# A helical minibinder on the arginine-rich face of IscR

The binder covers a strongly polar surface of IscR, a bacterial helix-turn-helix transcriptional regulator. The site combines a helical face bearing arginines, glutamines and a glutamate with an adjoining loop, where a glycine and a proline lie between two more arginines.

Target sequence: MLKPPKKMALAVEAVVDIAFHGAANPVQSQDIARRLGLPRRYLEQVMQQLVRAGILRGVRGPRGGYRLARERRRITVGEILRVLAGQEEEGGAPPASGSALGREVMAPLWQSIESEAMHRLDAITIEDLCVEAERKGLESESRAHVDFVI

Starting binder, 91 residues: GDKEELKLAKKALKAAKKAYKKFKKYAEKNLHKYSAEELELMVDAVQDLQMEIKELAFKANTQEIRETYYDIVEVLKDMQNILVEAWDKAQ

Structure prediction before any mutation:
Amino acid sequence: MLKPPKKMALAVEAVVDIAFHGAANPVQSQDIARRLGLPRRYLEQVMQQLVRAGILRGVRGPRGGYRLARERRRITVGEILRVLAGQEEEGGAPPASGSALGREVMAPLWQSIESEAMHRLDAITIEDLCVEAERKGLESESRAHVDFVI
Amino acid sequence: GDKEELKLAKKALKAAKKAYKKFKKYAEKNLHKYSAEELELMVDAVQDLQMEIKELAFKANTQEIRETYYDIVEVLKDMQNILVEAWDKAQ
């Protein structure tokens, strides 16, 4: 997986959105969809998968929404992608060649590359992404106009 | 099969949209009459139904069936938003 499918990338964005905007209060899915420009039904499917995987938690009641189920420093990009890969990529693996070269050389090479990519993604946390978003000048709504005064 | 499930899901979506229109009309005239506690119970009931439909969507075999179920969830969230607005006024 050298480039994640769109749904997987959006899943990571949704978790970051909740971590970035939702420290004090649950985040409603319609707010996430509005901020990210997503159809609500795609978002709901992704959110359900993340809740079932223990990455997000639903909060009930009139003031409910979604929260992180664990601290943002304990949630990795790799685990989010694996949750979505279990639902999206099962039929997408390239067929192995029937040749000895395909089985003995090429398949292990591709598996090694994929394994190394996932290992690296397992080291990147949602907190790392939130810090990077702040460094790039992305703002929560409460901080939106600070730079314009200066 | 999947064709039959899709047919039933689409029928349920049509019924949900019809029910939403009736509910919206009823709510305009009547939700102010309910206590915050009663409205919260209605929110809970709508959220329970959303959870049931989401479970059906998770188990669905095709993307078209899943999308149809999530369209039903969207209708239910629109109902929930009306109830939450009324709940906020009843505080």

The binder's second helix runs from the target's Arg60–Arg63 loop to its Gln48 and Arg52. The third helix crosses target Arg40, Arg41 and Glu44 and returns to the same loop.

Every structure and effect described here comes from prediction rather than measurement. Each variant makes one replacement in the template, meaning the best design so far, and is compared with it.

## The loop and the surface around Gln48

The first variant puts glutamate in place of Gln47, a second-helix residue that rests against target Arg60 and Gly61 and hydrogen-bonds to the Gly61 backbone. Predicted affinity is far lower, and the template keeps glutamine. The variant has no reliably modelled position on the target. Glutamate has nearly the same shape as glutamine but cannot donate a hydrogen bond, so it may forfeit the backbone contact while placing a charge in a close-fitting spot.

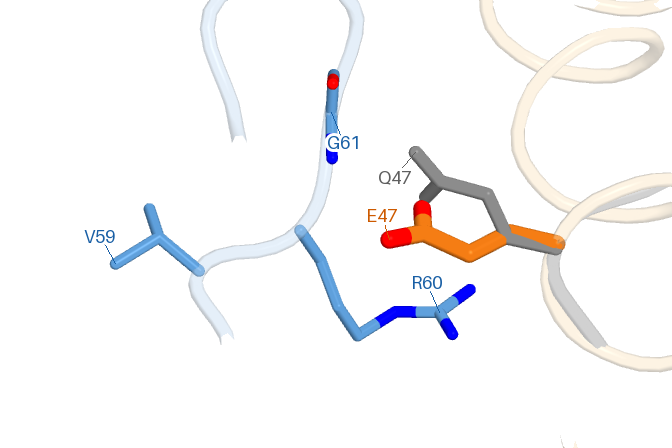
Glutamate (orange) in place of binder Gln47 (gray), overlaid on the template's pose, with target Val59, Arg60 and Gly61 in blue. The close-ups each come from a single predicted structure, whose polar contacts are dashed; the text counts only contacts that most of the models share.

Farther along that helix, Phe58 lies against target Arg52. With lysine in place of Phe58, the binder is predicted to bind much more weakly, and the replacement is dropped. No dependable complex emerges, but a likely cause is that a positive charge now faces the arginine where a neutral ring had been.

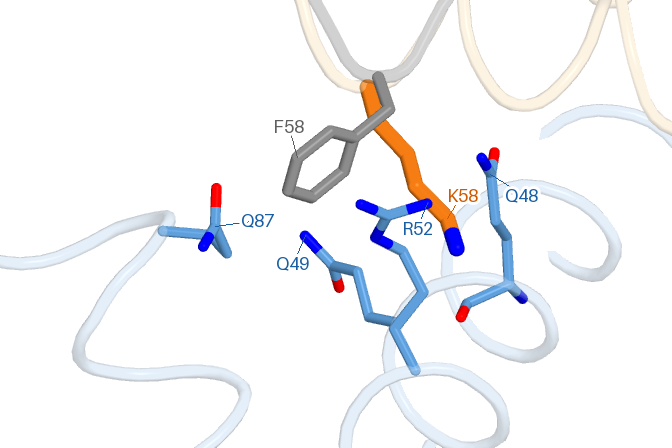
Lysine in place of binder Phe58, overlaid on the template's pose beside target Gln48, Gln49, Arg52 and Gln87.

Lys54, also on the second helix, forms a salt bridge with target Glu44 and hydrogen bonds with target Gln48 and Tyr66. Tyrosine in place of Lys54 is predicted to improve binding, and this variant becomes the template. The tyrosine hydrogen-bonds to Glu44 and lies against Gln48. It plausibly suits the site by keeping a polar link to the glutamate while offering a broader, more rigid packing surface.

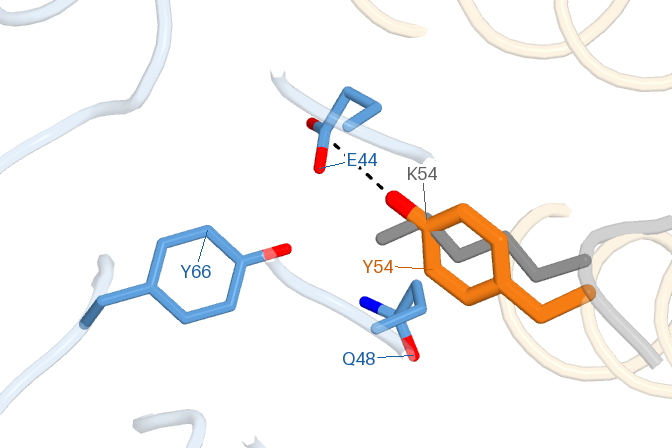
Tyrosine in place of binder Lys54, with target Glu44, Gln48 and Tyr66.

Nearer the loop, the binder's Asp44 makes a salt bridge with target Arg60. Tyrosine in place of Asp44 is computed to be favorable and is carried forward. The new side chain covers target Arg60 and Gly61. Glycine leaves the loop backbone exposed, which may give a flat ring somewhere to settle.

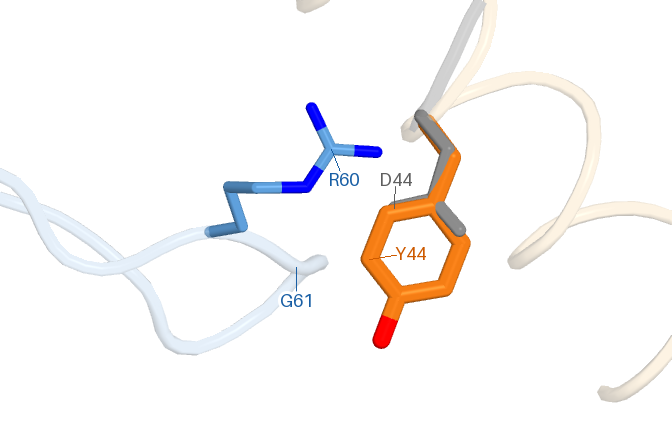
Tyrosine in place of binder Asp44, with target Arg60 and Gly61.

## Around Pro62

The next variant has methionine in place of Val84, which touches target Pro62 from the third helix. This is predicted to impair binding severely, so valine stays. The modelled complex is too uncertain to supply new contacts. A short, branched side chain may fill the space beside the proline, leaving little room for a longer one.

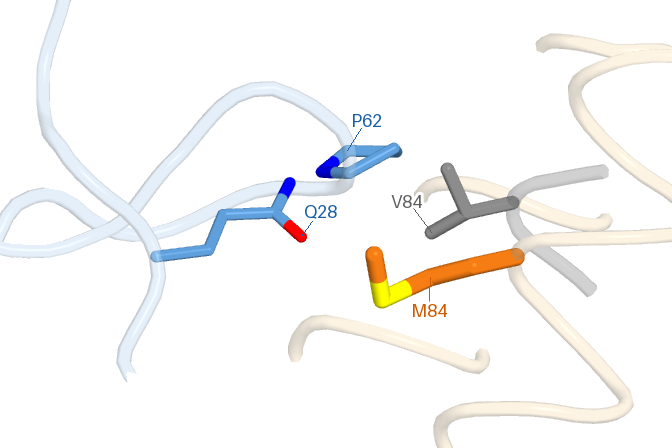
Methionine in place of binder Val84, with target Gln28 and Pro62.

From the second helix, Val43 meets target Gly61 and Pro62. Tyrosine in place of Val43 gives a far lower predicted affinity and is not kept. No trustworthy bound arrangement is found. The bulky ring probably crowds the loop where it approaches the binder.

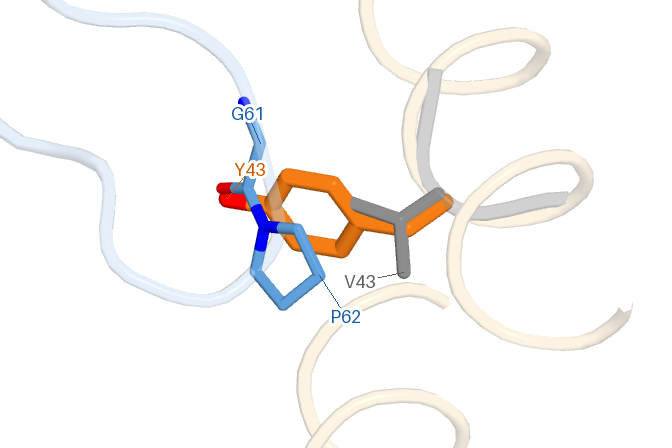
Tyrosine in place of binder Val43, overlaid on the template's pose beside target Gly61 and Pro62.

## The Arg52 edge

Glutamate in place of Phe58 exchanges the ring lying against target Arg52 for an acid. The replacement is predicted to diminish binding greatly, and the template is unchanged. Glu58 both touches Arg52 and forms a salt bridge with it, but the binder's Glu55 loses its own bridge to that arginine. The two acids may compete for one partner. Together with the lysine result, this suggests that position 58 tolerates charge of either sign poorly.

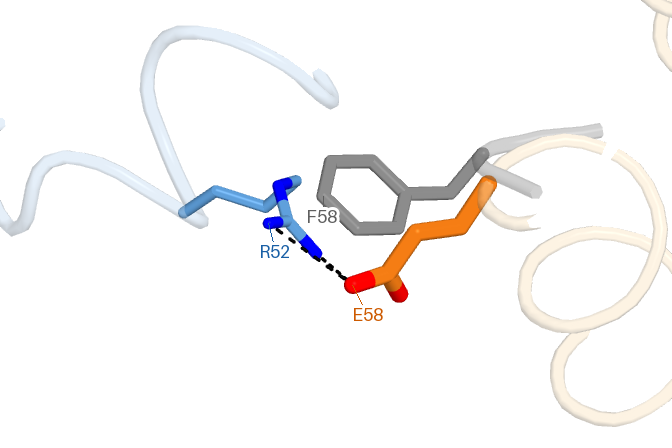
Glutamate in place of binder Phe58, with target Arg52.

Another variant puts arginine in place of Glu55, the second-helix acid paired with target Arg52. It is predicted to bind far more weakly, so glutamate is retained. Its placement on the target is unresolved, though turning an attractive pair into two neighboring positive charges is a reasonable explanation.

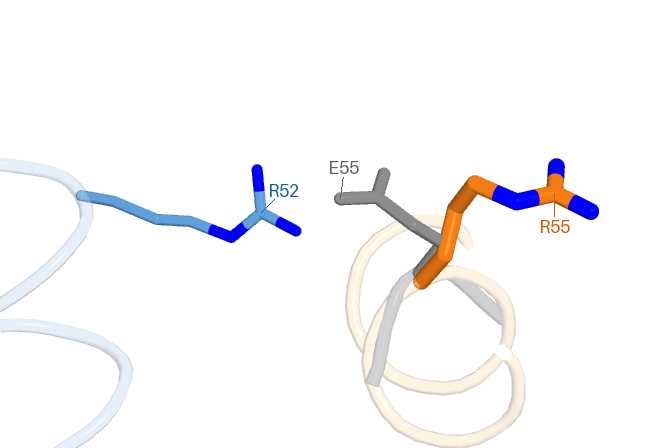
Arginine in place of binder Glu55, overlaid on the template's pose beside target Arg52.

## The Arg40 and Arg41 patch

On the third helix, Glu74 forms a salt bridge with target Arg40. Methionine in place of Glu74 is predicted to boost binding and enters the template. Met74 nestles against target Arg40, Arg41 and Glu44. The binder's Glu67 and Tyr70 also gain packing against Arg41, and Glu67 gains a backbone hydrogen bond with it. Charged side chains have hydrocarbon stems, and a flexible nonpolar residue may fit among them better than an acid lying close to the target's Glu44.

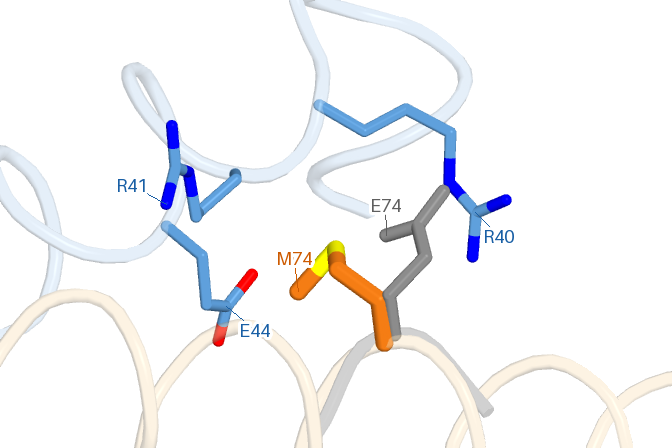
Methionine in place of binder Glu74, with target Arg40, Arg41 and Glu44.

One helical turn away, the binder's Asp71 is salt-bridged to target Arg41. Serine in place of Asp71 leaves predicted affinity about the same and is not adopted. Serine hydrogen-bonds to Arg41, while binder Glu67 loses its backbone hydrogen bond with that residue. A neutral polar contact appears to be sufficient here.

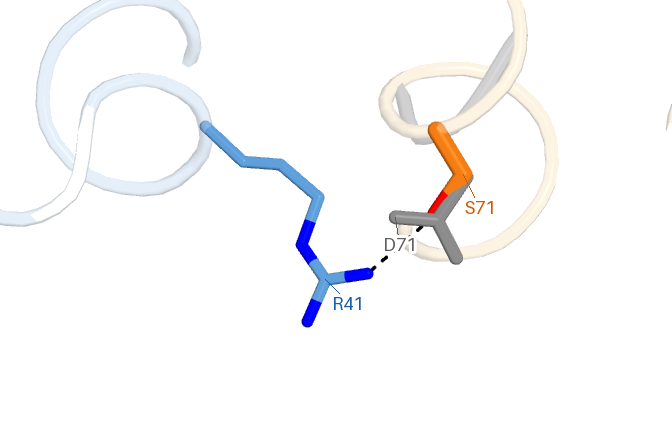
Serine in place of binder Asp71, with target Arg41.

## Arg60 and the helical arginines

Aspartate in place of Tyr44 restores the starting residue where the binder's ring covers target Arg60 and Gly61. Predicted binding is essentially unchanged, and the template keeps tyrosine. Aspartate preserves the backbone hydrogen bond with Arg60 but lacks the packing. The contacts do not explain why tyrosine's earlier advantage is absent here; its value may depend on the rest of the binder, which now includes Met74.

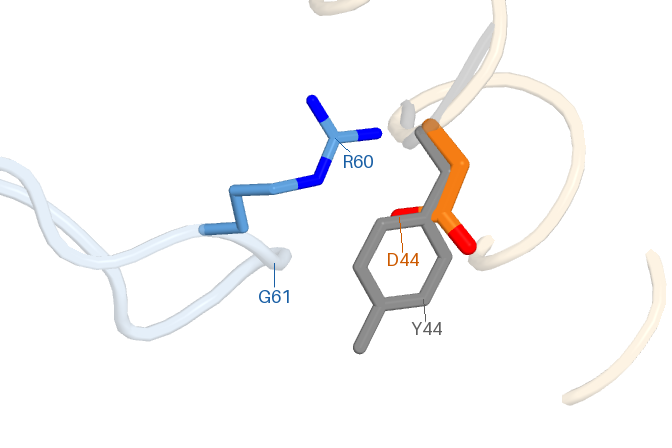
Aspartate in place of binder Tyr44, with target Arg60 and Gly61.

Tryptophan in place of Asp71 puts a large aromatic group at the position salt-bridged to target Arg41. The computed effect is about neutral, so aspartate remains. Tryptophan leans on Arg41, and binder Glu67 loses both its packing and its backbone hydrogen bond there. Since serine is also tolerated, position 71 seems able to meet this flexible arginine in several ways.

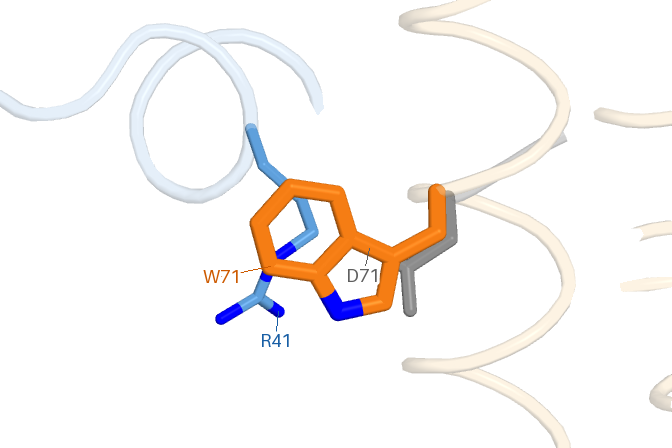
Tryptophan in place of binder Asp71, with target Arg41.

Farther along the third helix, Asp78 forms a salt bridge with target Arg40. Phenylalanine in place of Asp78 is computed to be unfavorable and is set aside. The ring only grazes Arg40, so the binder apparently gives up a charge pair and receives little packing in return.

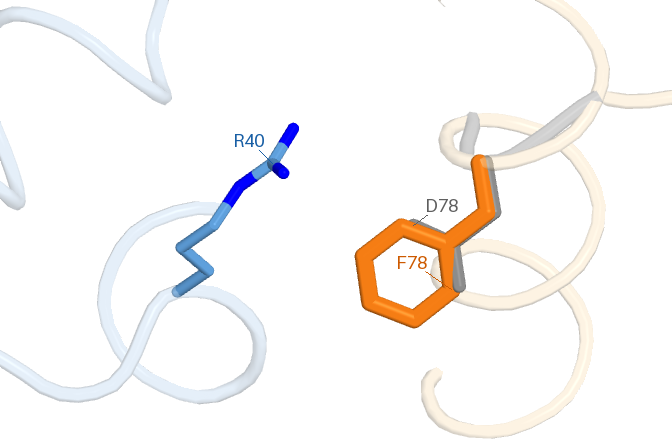
Phenylalanine in place of binder Asp78, with target Arg40.

Glutamine in place of Phe58 substitutes a neutral amide for the ring against target Arg52. Predicted affinity holds roughly level, and phenylalanine stays in the template. Glutamine maintains the packing with Arg52 and adds a hydrogen bond to it. This suggests that an uncharged contact matters more than aromatic character, although lysine and glutamate are assessed in earlier templates.

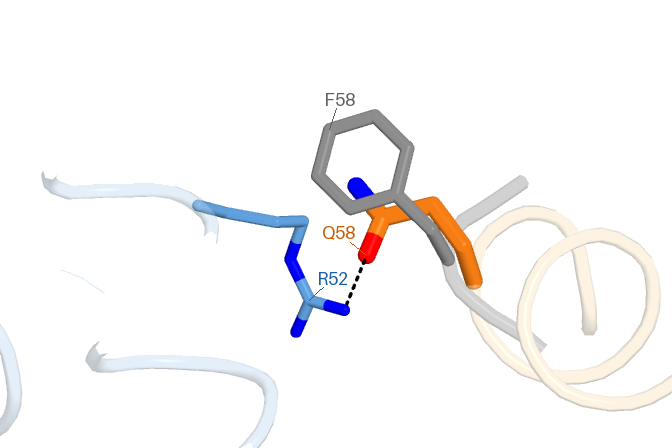
Glutamine in place of binder Phe58, with target Arg52.

## The binder's first helix

Valine in place of Ala9 enlarges a first-helix residue that has no consistent contact with the target. The variant is predicted to bind about as tightly as the template, which keeps alanine. Valine makes no lasting contact either, which probably accounts for the lack of effect.

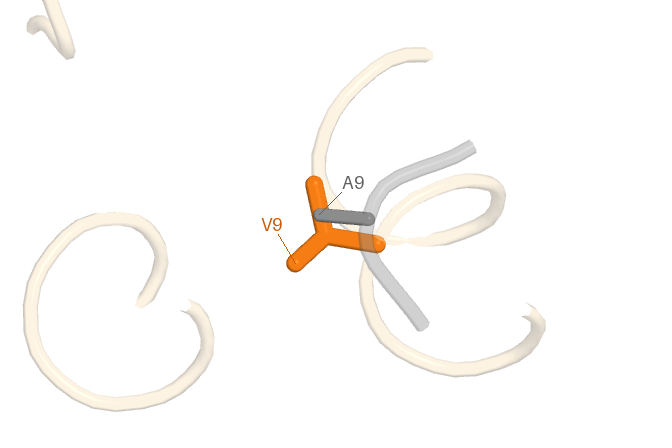
Valine in place of binder Ala9, with no target residue near enough to be drawn.

## The interface as a whole

The best design of the series carries tyrosine in place of Asp44, tyrosine in place of Lys54 and methionine in place of Glu74. It is predicted to bind far more tightly than the starting binder, and its interface is modelled with confidence.

Best design: GDKEELKLAKKALKAAKKAYKKFKKYAEKNLHKYSAEELELMVYAVQDLQMEIYELAFKANTQEIRETYYDIVMVLKDMQNILVEAWDKAQ

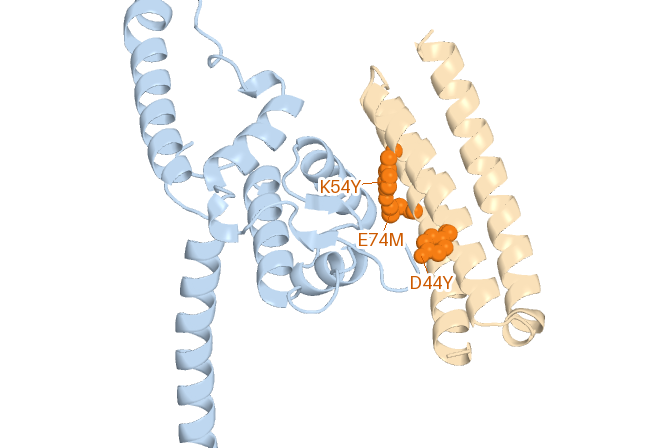
The whole complex, with the target in pale blue, the binder in pale orange and the side chains that differ from the start as orange spheres.

On the target's helical face, the predictions favor uncharged side chains that can lie along long polar ones: tyrosine at binder position 54, against target Glu44 and Gln48, and methionine at 74, among target Arg40, Arg41 and Glu44. They also favor keeping acids at binder positions 55 and 78, opposite target Arg52 and Arg40 respectively. Position 58 fares best with a neutral partner for Arg52, either phenylalanine or glutamine. Position 71 accepts varied chemistry, and tyrosine at 44 helps in one setting but is dispensable in another.

At the target's loop, the predictions favor compact valines at binder positions 43 and 84 beside Pro62, and a glutamine at 47 that can donate a hydrogen bond to the Gly61 backbone. The binder's Asp48, Tyr70, Lys77, Asn81 and Trp87 are among the other modelled contacts, but their importance is untested. The changes to avoid are extra bulk beside the proline, positive charge facing Arg52, and acids at binder positions 47 and 58, where a nearby target arginine is not enough to make negative charge favorable in the predictions.